# Mutating a minibinder against an Aquimarina lipocalin

The target is a lipocalin family protein from Aquimarina.

Target sequence: MNKRLPTYALLSVVLFFGMYSCGSNDANTSNATIIGTWQLQQEFSNEGEDTPFKEFPLSPCEKLTTLEVLVTRKFVENSYYEDFGTGGECIKHTEETRGGWKEESDGGYYFSYEKKNLLSFTKSDAILKDGNLEITVVYNDPDVGDDTTLKFIYSRMQSTN

Starting binder: MIEIEKILSASSYTDPDKGLIYFHAPLESKDGYLVRLRAVVFLDKNGNITEILVRIEIIEKKE

Every structure and outcome here is a computed prediction, and no binding has been measured.

## Variant 1

The binder changes P to F at position 26, L to Q at position 53 and I to L at position 59. The starting design has no reliable placement on the target, so the old residues have no assignable contacts.

Predicted affinity increases, and this variant becomes the reference, the best design so far and the basis for further mutations. Binder F26 rests against target Y81 and H93, while Q53 hydrogen-bonds to the backbone of target E55 and lies against target F56. Binder L59 makes no lasting contact. The new ring and amide plausibly anchor separate strands, though neither is tested alone.

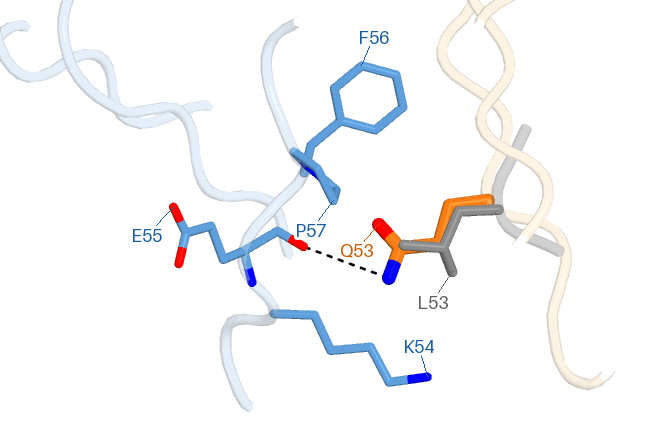
L to Q at position 53 near target E55 and F56, with the old side chain gray, the new one orange and target residues blue. Here and below, any dashes link polar atoms that lie close in one sampled model; the description keeps to bonds found in a majority of the models.

## Variant 2

The mutations are L to M at position 20, R to G at position 55 and L to I at position 59. Binder L20 grazes target P57, and L59 has no stable partner. R55, on binder strand 4, forms a salt bridge with target E43 and contacts target S45 and F56.

Predicted affinity decreases sharply, and the binder cannot be placed reliably. Glycine removes the charged side chain and may also loosen the strand.

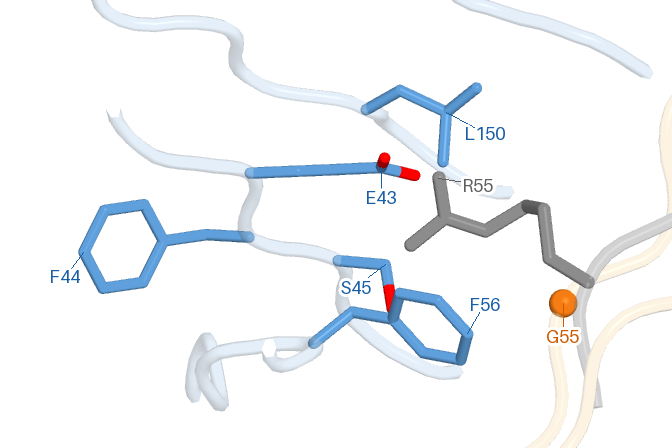
R to G at position 55, with target E43, S45 and F56.

## Variant 3

This variant changes M to R at position 1, E to R at position 51 and L to M at position 59. Binder M1 brushes target D143, E51 forms a salt bridge with target K54, and L59 is unengaged.

The set is predicted to weaken binding, leaving the docking uncertain. One likely cost is that R51 puts a positive charge beside the target lysine.

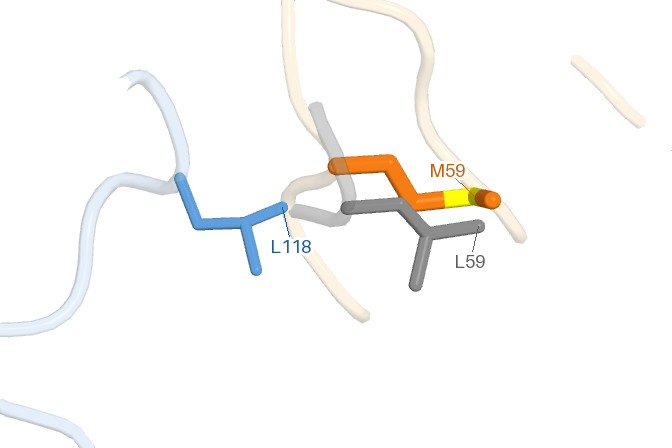
L to M at position 59 near target L118, with the variant overlaid on the reference pose.

## Variant 4

Binder strand 2 takes Y to N at position 22 and H to V at position 24. Y22 lies across target L58, S59 and P60, and H24 meets target Y81.

The modelled interface deteriorates greatly, with no dependable arrangement remaining. The smaller side chains probably cannot cover the surface that the rings did.

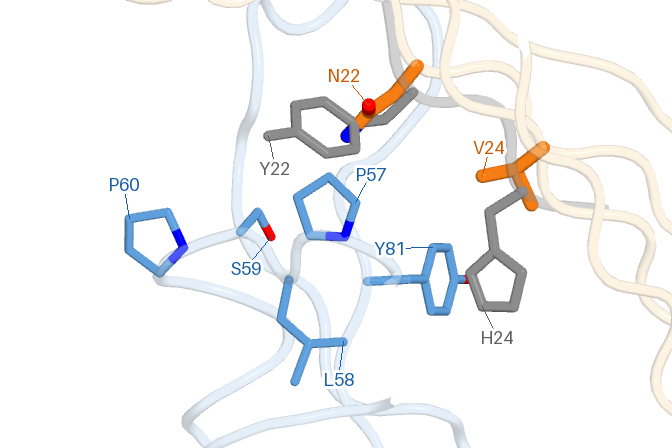
Y to N at position 22 and H to V at position 24, with target P57 to P60 and Y81.

## Variant 5

The mutations are S to I at position 11 and L to R at position 59. S11, on binder strand 1, touches target Y81 and F84 and hydrogen-bonds to the backbone of target E82. Binder L59 lacks a regular partner.

The pair is predicted to be deleterious, and no clear complex emerges. Isoleucine has no hydroxyl for that hydrogen bond and may crowd the site.

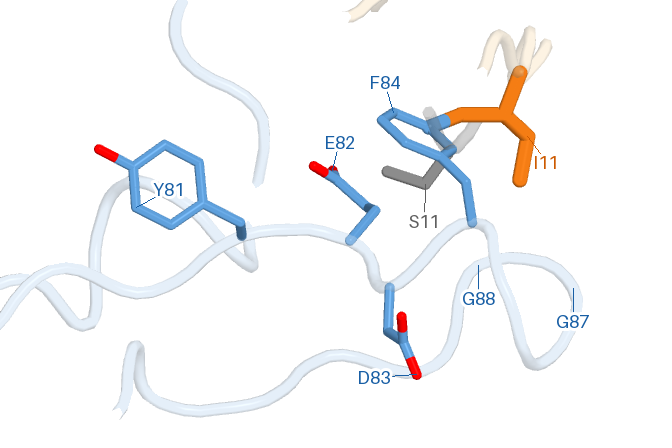
S to I at position 11, with target Y81, E82 and F84.

## Variant 6

The binder changes Y to R at position 13, R to E at position 55 and E to A at position 57. Y13 contacts target P60, E82, G87 and G88. Binder R55 pairs with target E43, which also lies near the like-charged binder E57.

Predicted affinity decreases steeply, and the placement becomes unreliable. Binder E55 may repel target E43, but the three effects cannot be separated here.

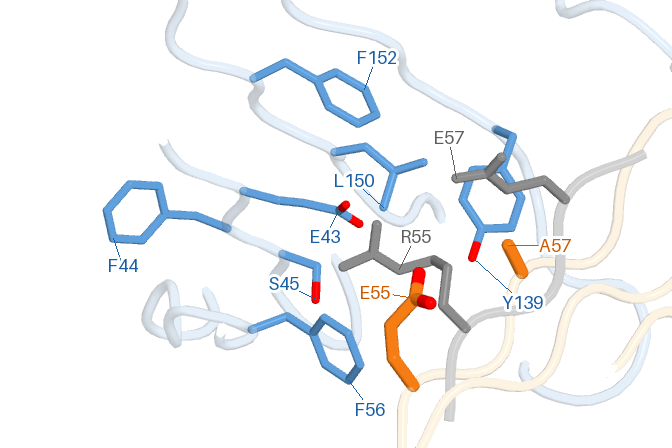
R to E at position 55 and E to A at position 57, with target E43, S45 and F56.

## Variant 7

This variant carries V to W at position 40, I to L at position 58 and K to H at position 61. V40, on binder strand 3, sits against target F56 and P57. Binder I58 touches target L119, and K61 has no persistent contact.

These changes are predicted to weaken binding greatly, and the model settles on no docking. Tryptophan may be too bulky for the space valine fills.

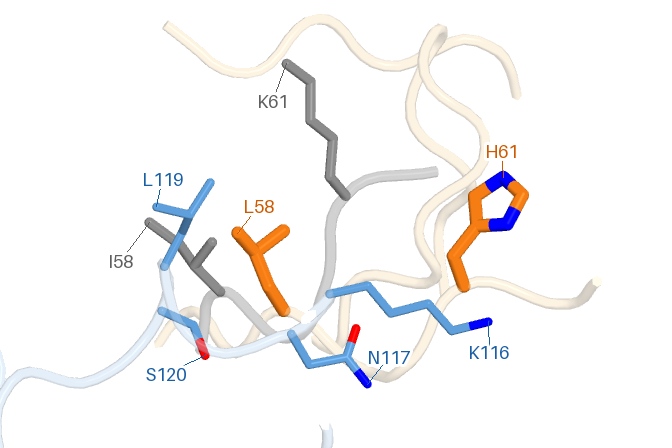
I to L at position 58 and K to H at position 61, with target K116, L119 and S120.

## Variant 8

The mutations are I to V at position 7, Y to F at position 22 and E to P at position 57. Binder I7 has no stable contact, Y22 covers target L58 to P60, and E57 lies near target E43.

The modelled interface improves greatly, making this the reference. The binder shifts: its F22 covers target P57 to S59, its P57 meets target L119 and S120, and its V7 stays unengaged. Binder R36 gains a hydrogen bond to the backbone of target L118, although binder K18 approaches the like-charged target K63.

Proline probably relieves repulsion from target E43 and stiffens the loop, while phenylalanine keeps a ring over a largely nonpolar patch. Their separate contributions are unknown.

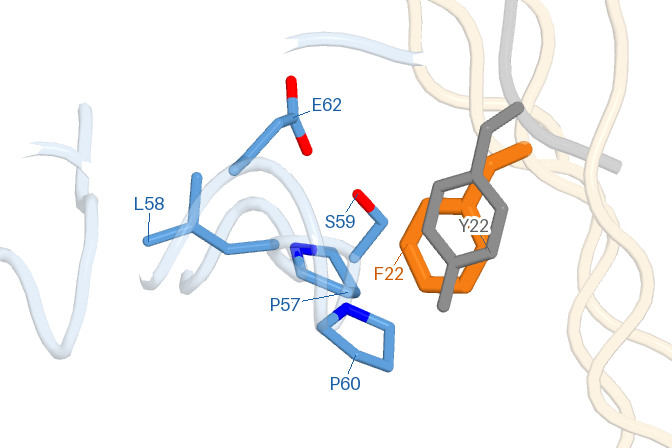
Y to F at position 22, with target P57, L58, S59 and P60.

## Variant 9

The binder takes A to Q at position 10 and R to E at position 55. A10 skims target F84, and R55 contacts target E43, S45 and F56.

Predicted affinity decreases markedly. Q10 still only skims target F84, while binder E55 keeps contact with target F56 but brings a negative charge near target E43. The binder moves, losing hydrogen bonds to target K116 and L118. Repulsion is the likely cause, consistent with variant 6.

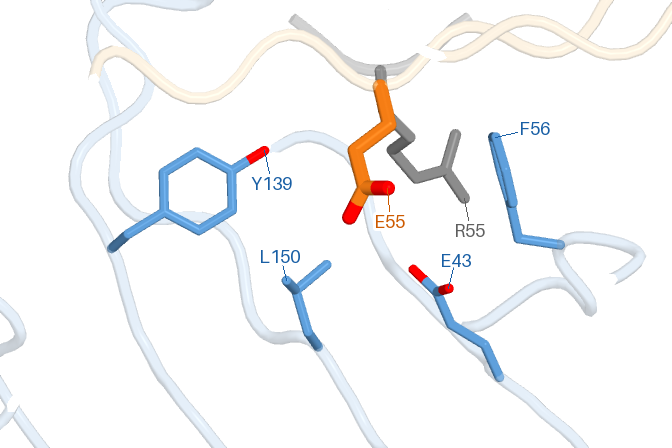
R to E at position 55 near target E43 and F56, with the old binder overlaid on the new pose.

## Variant 10

The mutations are F to V at position 22 and F to I at position 26. Binder F22 covers target P57 to S59, and F26 leans on target Y81.

The pair is predicted to be strongly deleterious, with no trustworthy placement. Both replacements are hydrophobic, so ring shape or reach probably matters at one or both sites.

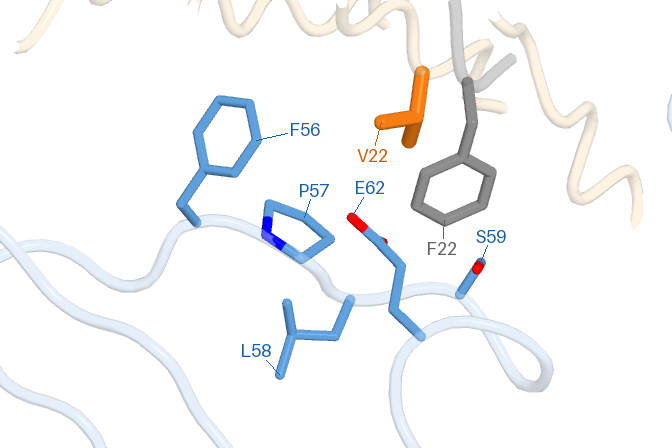
F to V at position 22, with target P57, L58 and S59.

## Variant 11

This variant changes S to M at position 9, V to S at position 40 and P to Y at position 57. Binder S9 has no lasting partner, V40 meets target F56 and P57, and binder P57 touches target L119 and S120.

The modelled interface deteriorates severely. In a shifted pose, Y57 reaches target S45 and L150, and S40 only grazes target P57. M9 meets target Y81, which binder H24 and F26 abandon. The new contacts apparently cannot replace the lost nonpolar packing.

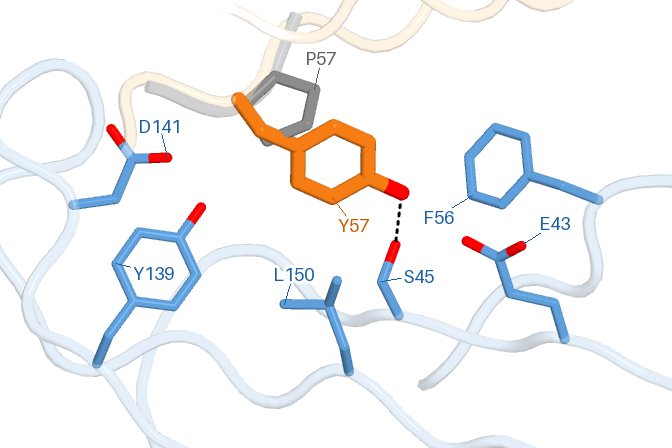
P to Y at position 57 near target S45 and L150, with the old binder overlaid on the new pose.

## Variant 12

The mutations are S to T at position 9, F to M at position 42 and Q to Y at position 53. Binder S9 is unengaged, and F42 touches target P57. Q53 lies against target K54 and F56 and bonds to the backbone between them.

Predicted affinity decreases greatly, and the docking is unresolved. Tyrosine may be unable to reproduce the amide's hydrogen-bond geometry.

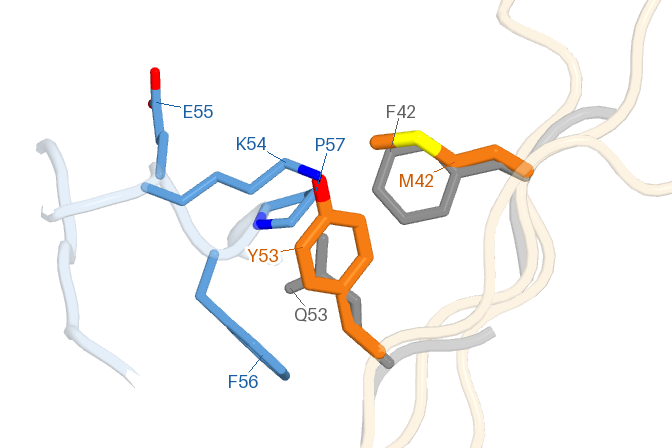
Q to Y at position 53 and F to M at position 42, with target K54 to P57.

## Variant 13

The binder changes F to Y at position 26, L to N at position 59 and E to W at position 60. In the current reference, F26 contacts target Y81, L59 target L118 and S120, and E60 target K116.

The set is predicted to weaken binding substantially. As the binder shifts, Y26 only brushes target H93, N59 meets target L119, and W60 finds no steady partner. Lost packing on target Y81 and L118 may explain the decline.

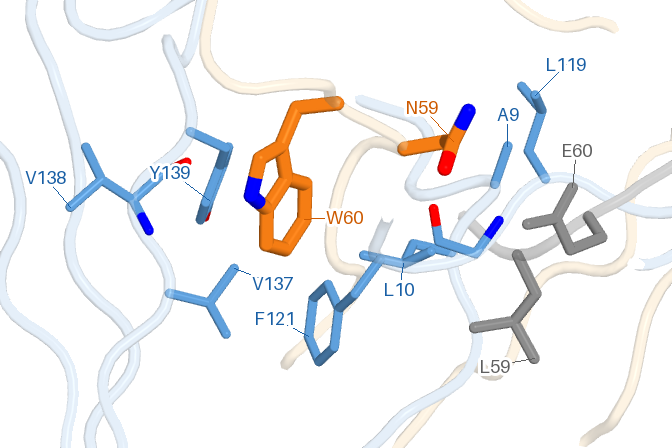
L to N at position 59 and E to W at position 60 near target L119 to F121, with the old binder overlaid on the new pose.

## Variant 14

The mutations are V to G at position 40 and Q to H at position 53. Both old residues touch target F56, and Q53 also bonds to the backbone of target E55.

The modelled interface deteriorates sharply, leaving no credible docking. Glycine probably opens a gap, and histidine may miss the backbone bond.

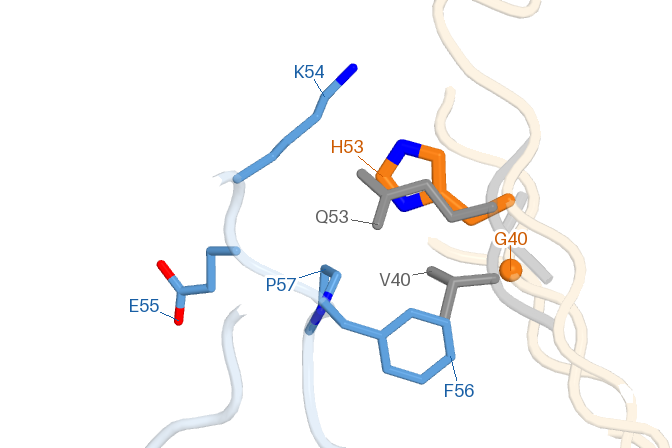
Q to H at position 53 and V to G at position 40 near target K54 to P57, overlaid on the reference pose.

## Variant 15

This variant carries F to I at position 23 and R to Q at position 36. Binder F23 has no consistent target contact. R36, on binder strand 3, forms a salt bridge with target E62 and both touches and hydrogen-bonds to target L118.

The pair is predicted to be highly deleterious. Neither new residue engages the target, and the binder shifts. Glutamine likely lacks the necessary charge and reach, though I23 could also disturb the fold.

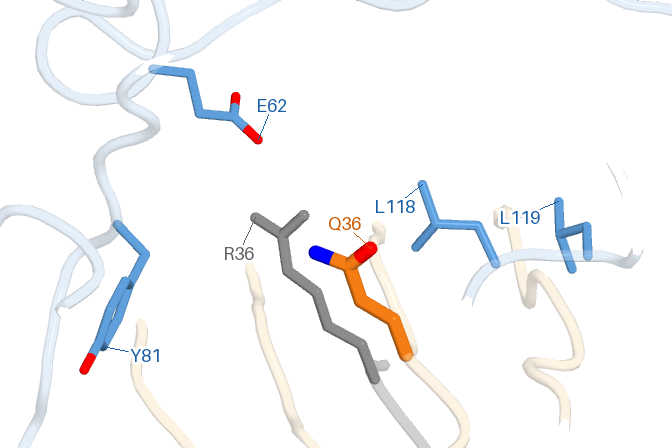
R to Q at position 36, with target E62 and L118.

## Variant 16

The binder takes Q to F at position 53, R to N at position 55 and I to V at position 58. Q53 bonds to the backbone of target E55, R55 to target E43 and S45, and the I58 backbone to target K116 and S120.

Predicted affinity decreases steeply, and the binder's position becomes uncertain. Phenylalanine cannot replace the amide's hydrogen bond and asparagine is short and neutral, so strand 4 probably loses its polar anchors.

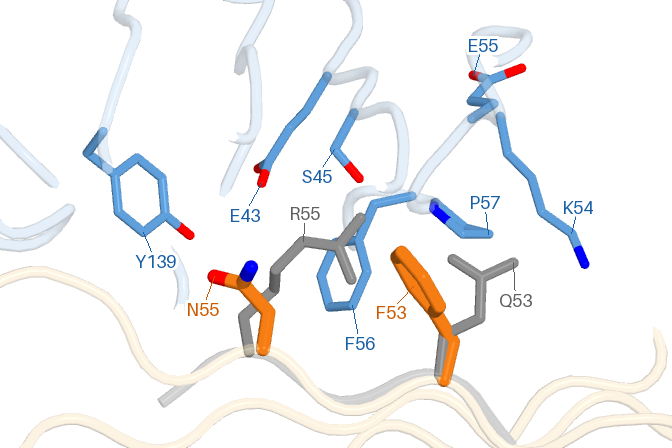
R to N at position 55 and Q to F at position 53 near target E43, S45 and E55, overlaid on the reference pose.

## Variant 17

The mutations are F to W at position 26, F to Y at position 42 and E to R at position 51. Binder F26 touches target Y81, F42 touches target P57, and E51 pairs with target K54.

Together they are predicted to weaken binding greatly, with no well-defined complex. The charge reversal is again a suspect, as in variant 3, though the larger aromatics may also fit poorly.

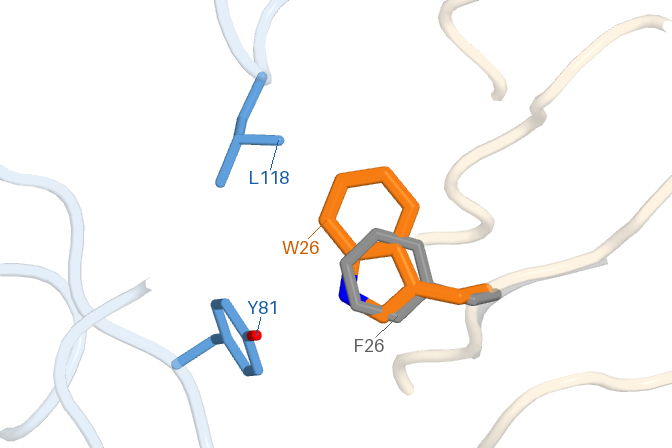
F to W at position 26 near target Y81 and L118, overlaid on the reference pose.

## Variant 18

The binder changes Y to R at position 13 and F to H at position 42. Y13 lies against target P60 and E82, and F42 against target P57.

Predicted affinity increases, and this variant becomes the reference. Both new residues retain that packing. R13 adds a salt bridge to target E82 and a hydrogen bond to the backbone of target G88, while binder S11 gains one to the backbone of target D83.

Arginine plausibly suits this acidic edge, although H42 may contribute. The same arginine appears in variant 6, suggesting that the loss there comes from its companion mutations or the earlier pose.

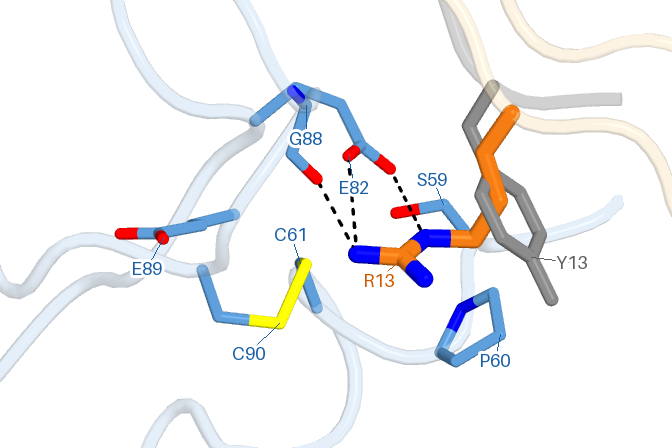
Y to R at position 13, with target P60, E82 and G88.

## Variant 19

The mutations are R to Y at position 13, F to H at position 22 and P to E at position 57. Binder R13 engages target P60, E82 and G88, F22 covers target P57 to S59, and binder P57 meets target L119 and S120.

The modelled interface deteriorates. Y13 keeps the packing but loses the polar bonds, H22 covers the same stretch, and E57 touches target F121 in a shifted pose. The missing salt bridge, a more polar ring and a looser loop may each contribute.

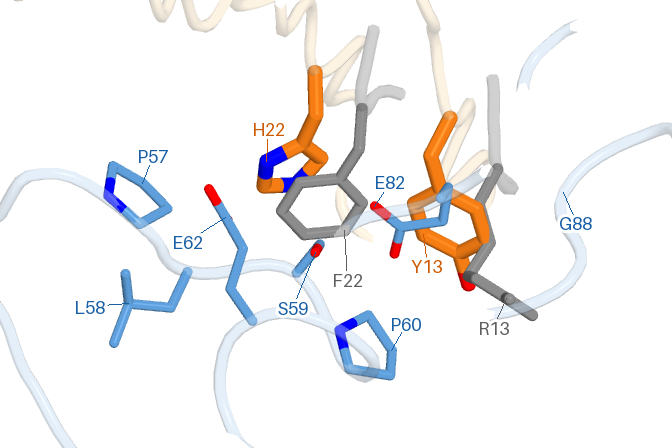
R to Y at position 13 and F to H at position 22, with target P57 to P60 and E82.

## What the predictions favor

The best design is variant 18, which also carries the mutations of variants 1 and 8. Its predicted binding is far stronger than that of the start.

Final binder: MIEIEKVLSASSRTDPDKGLIFFHAFLESKDGYLVRLRAVVHLDKNGNITEIQVRIPILEKKE

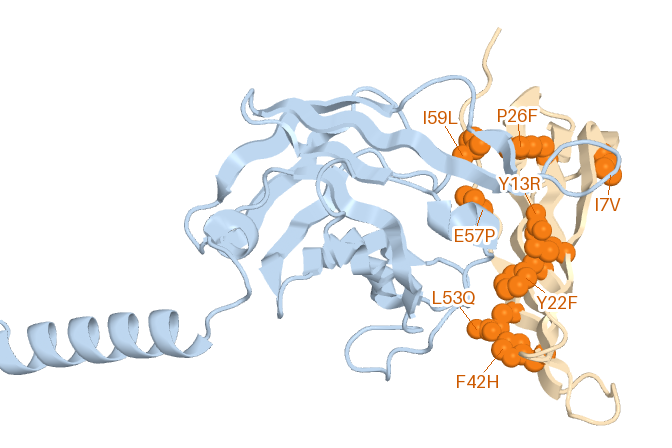
The final complex, with the target pale blue, the binder pale orange and side chains that differ from the start as orange spheres.

Because mutations are tested in groups, preferences at single positions remain inferences. For packing, the predictions favor binder rings: F22 over target P57 to S59, and H24 and F26 against target Y81. A compact hydrophobic residue at binder position 40 suits target F56 and P57, while binder P57 and L59 lay a loop along target L118 to S120.

Around this packing, they favor complementary charges: binder R13 with target E82, R36 with target E62, R38 with target E43 and E62, and E51 with target K54. Binder S11 and Q53 supply a hydroxyl and an amide for bonds to the target backbone. Arginine is also favored at binder position 55, where it contacts target S45 and F56 in the final model.

The changes to avoid, by these predictions, are acids near target E43, a positive charge facing target K54, loss of the strand 2 rings, very small or bulky residues at position 40, aromatics at position 53, and shorter replacements for R36 or R55.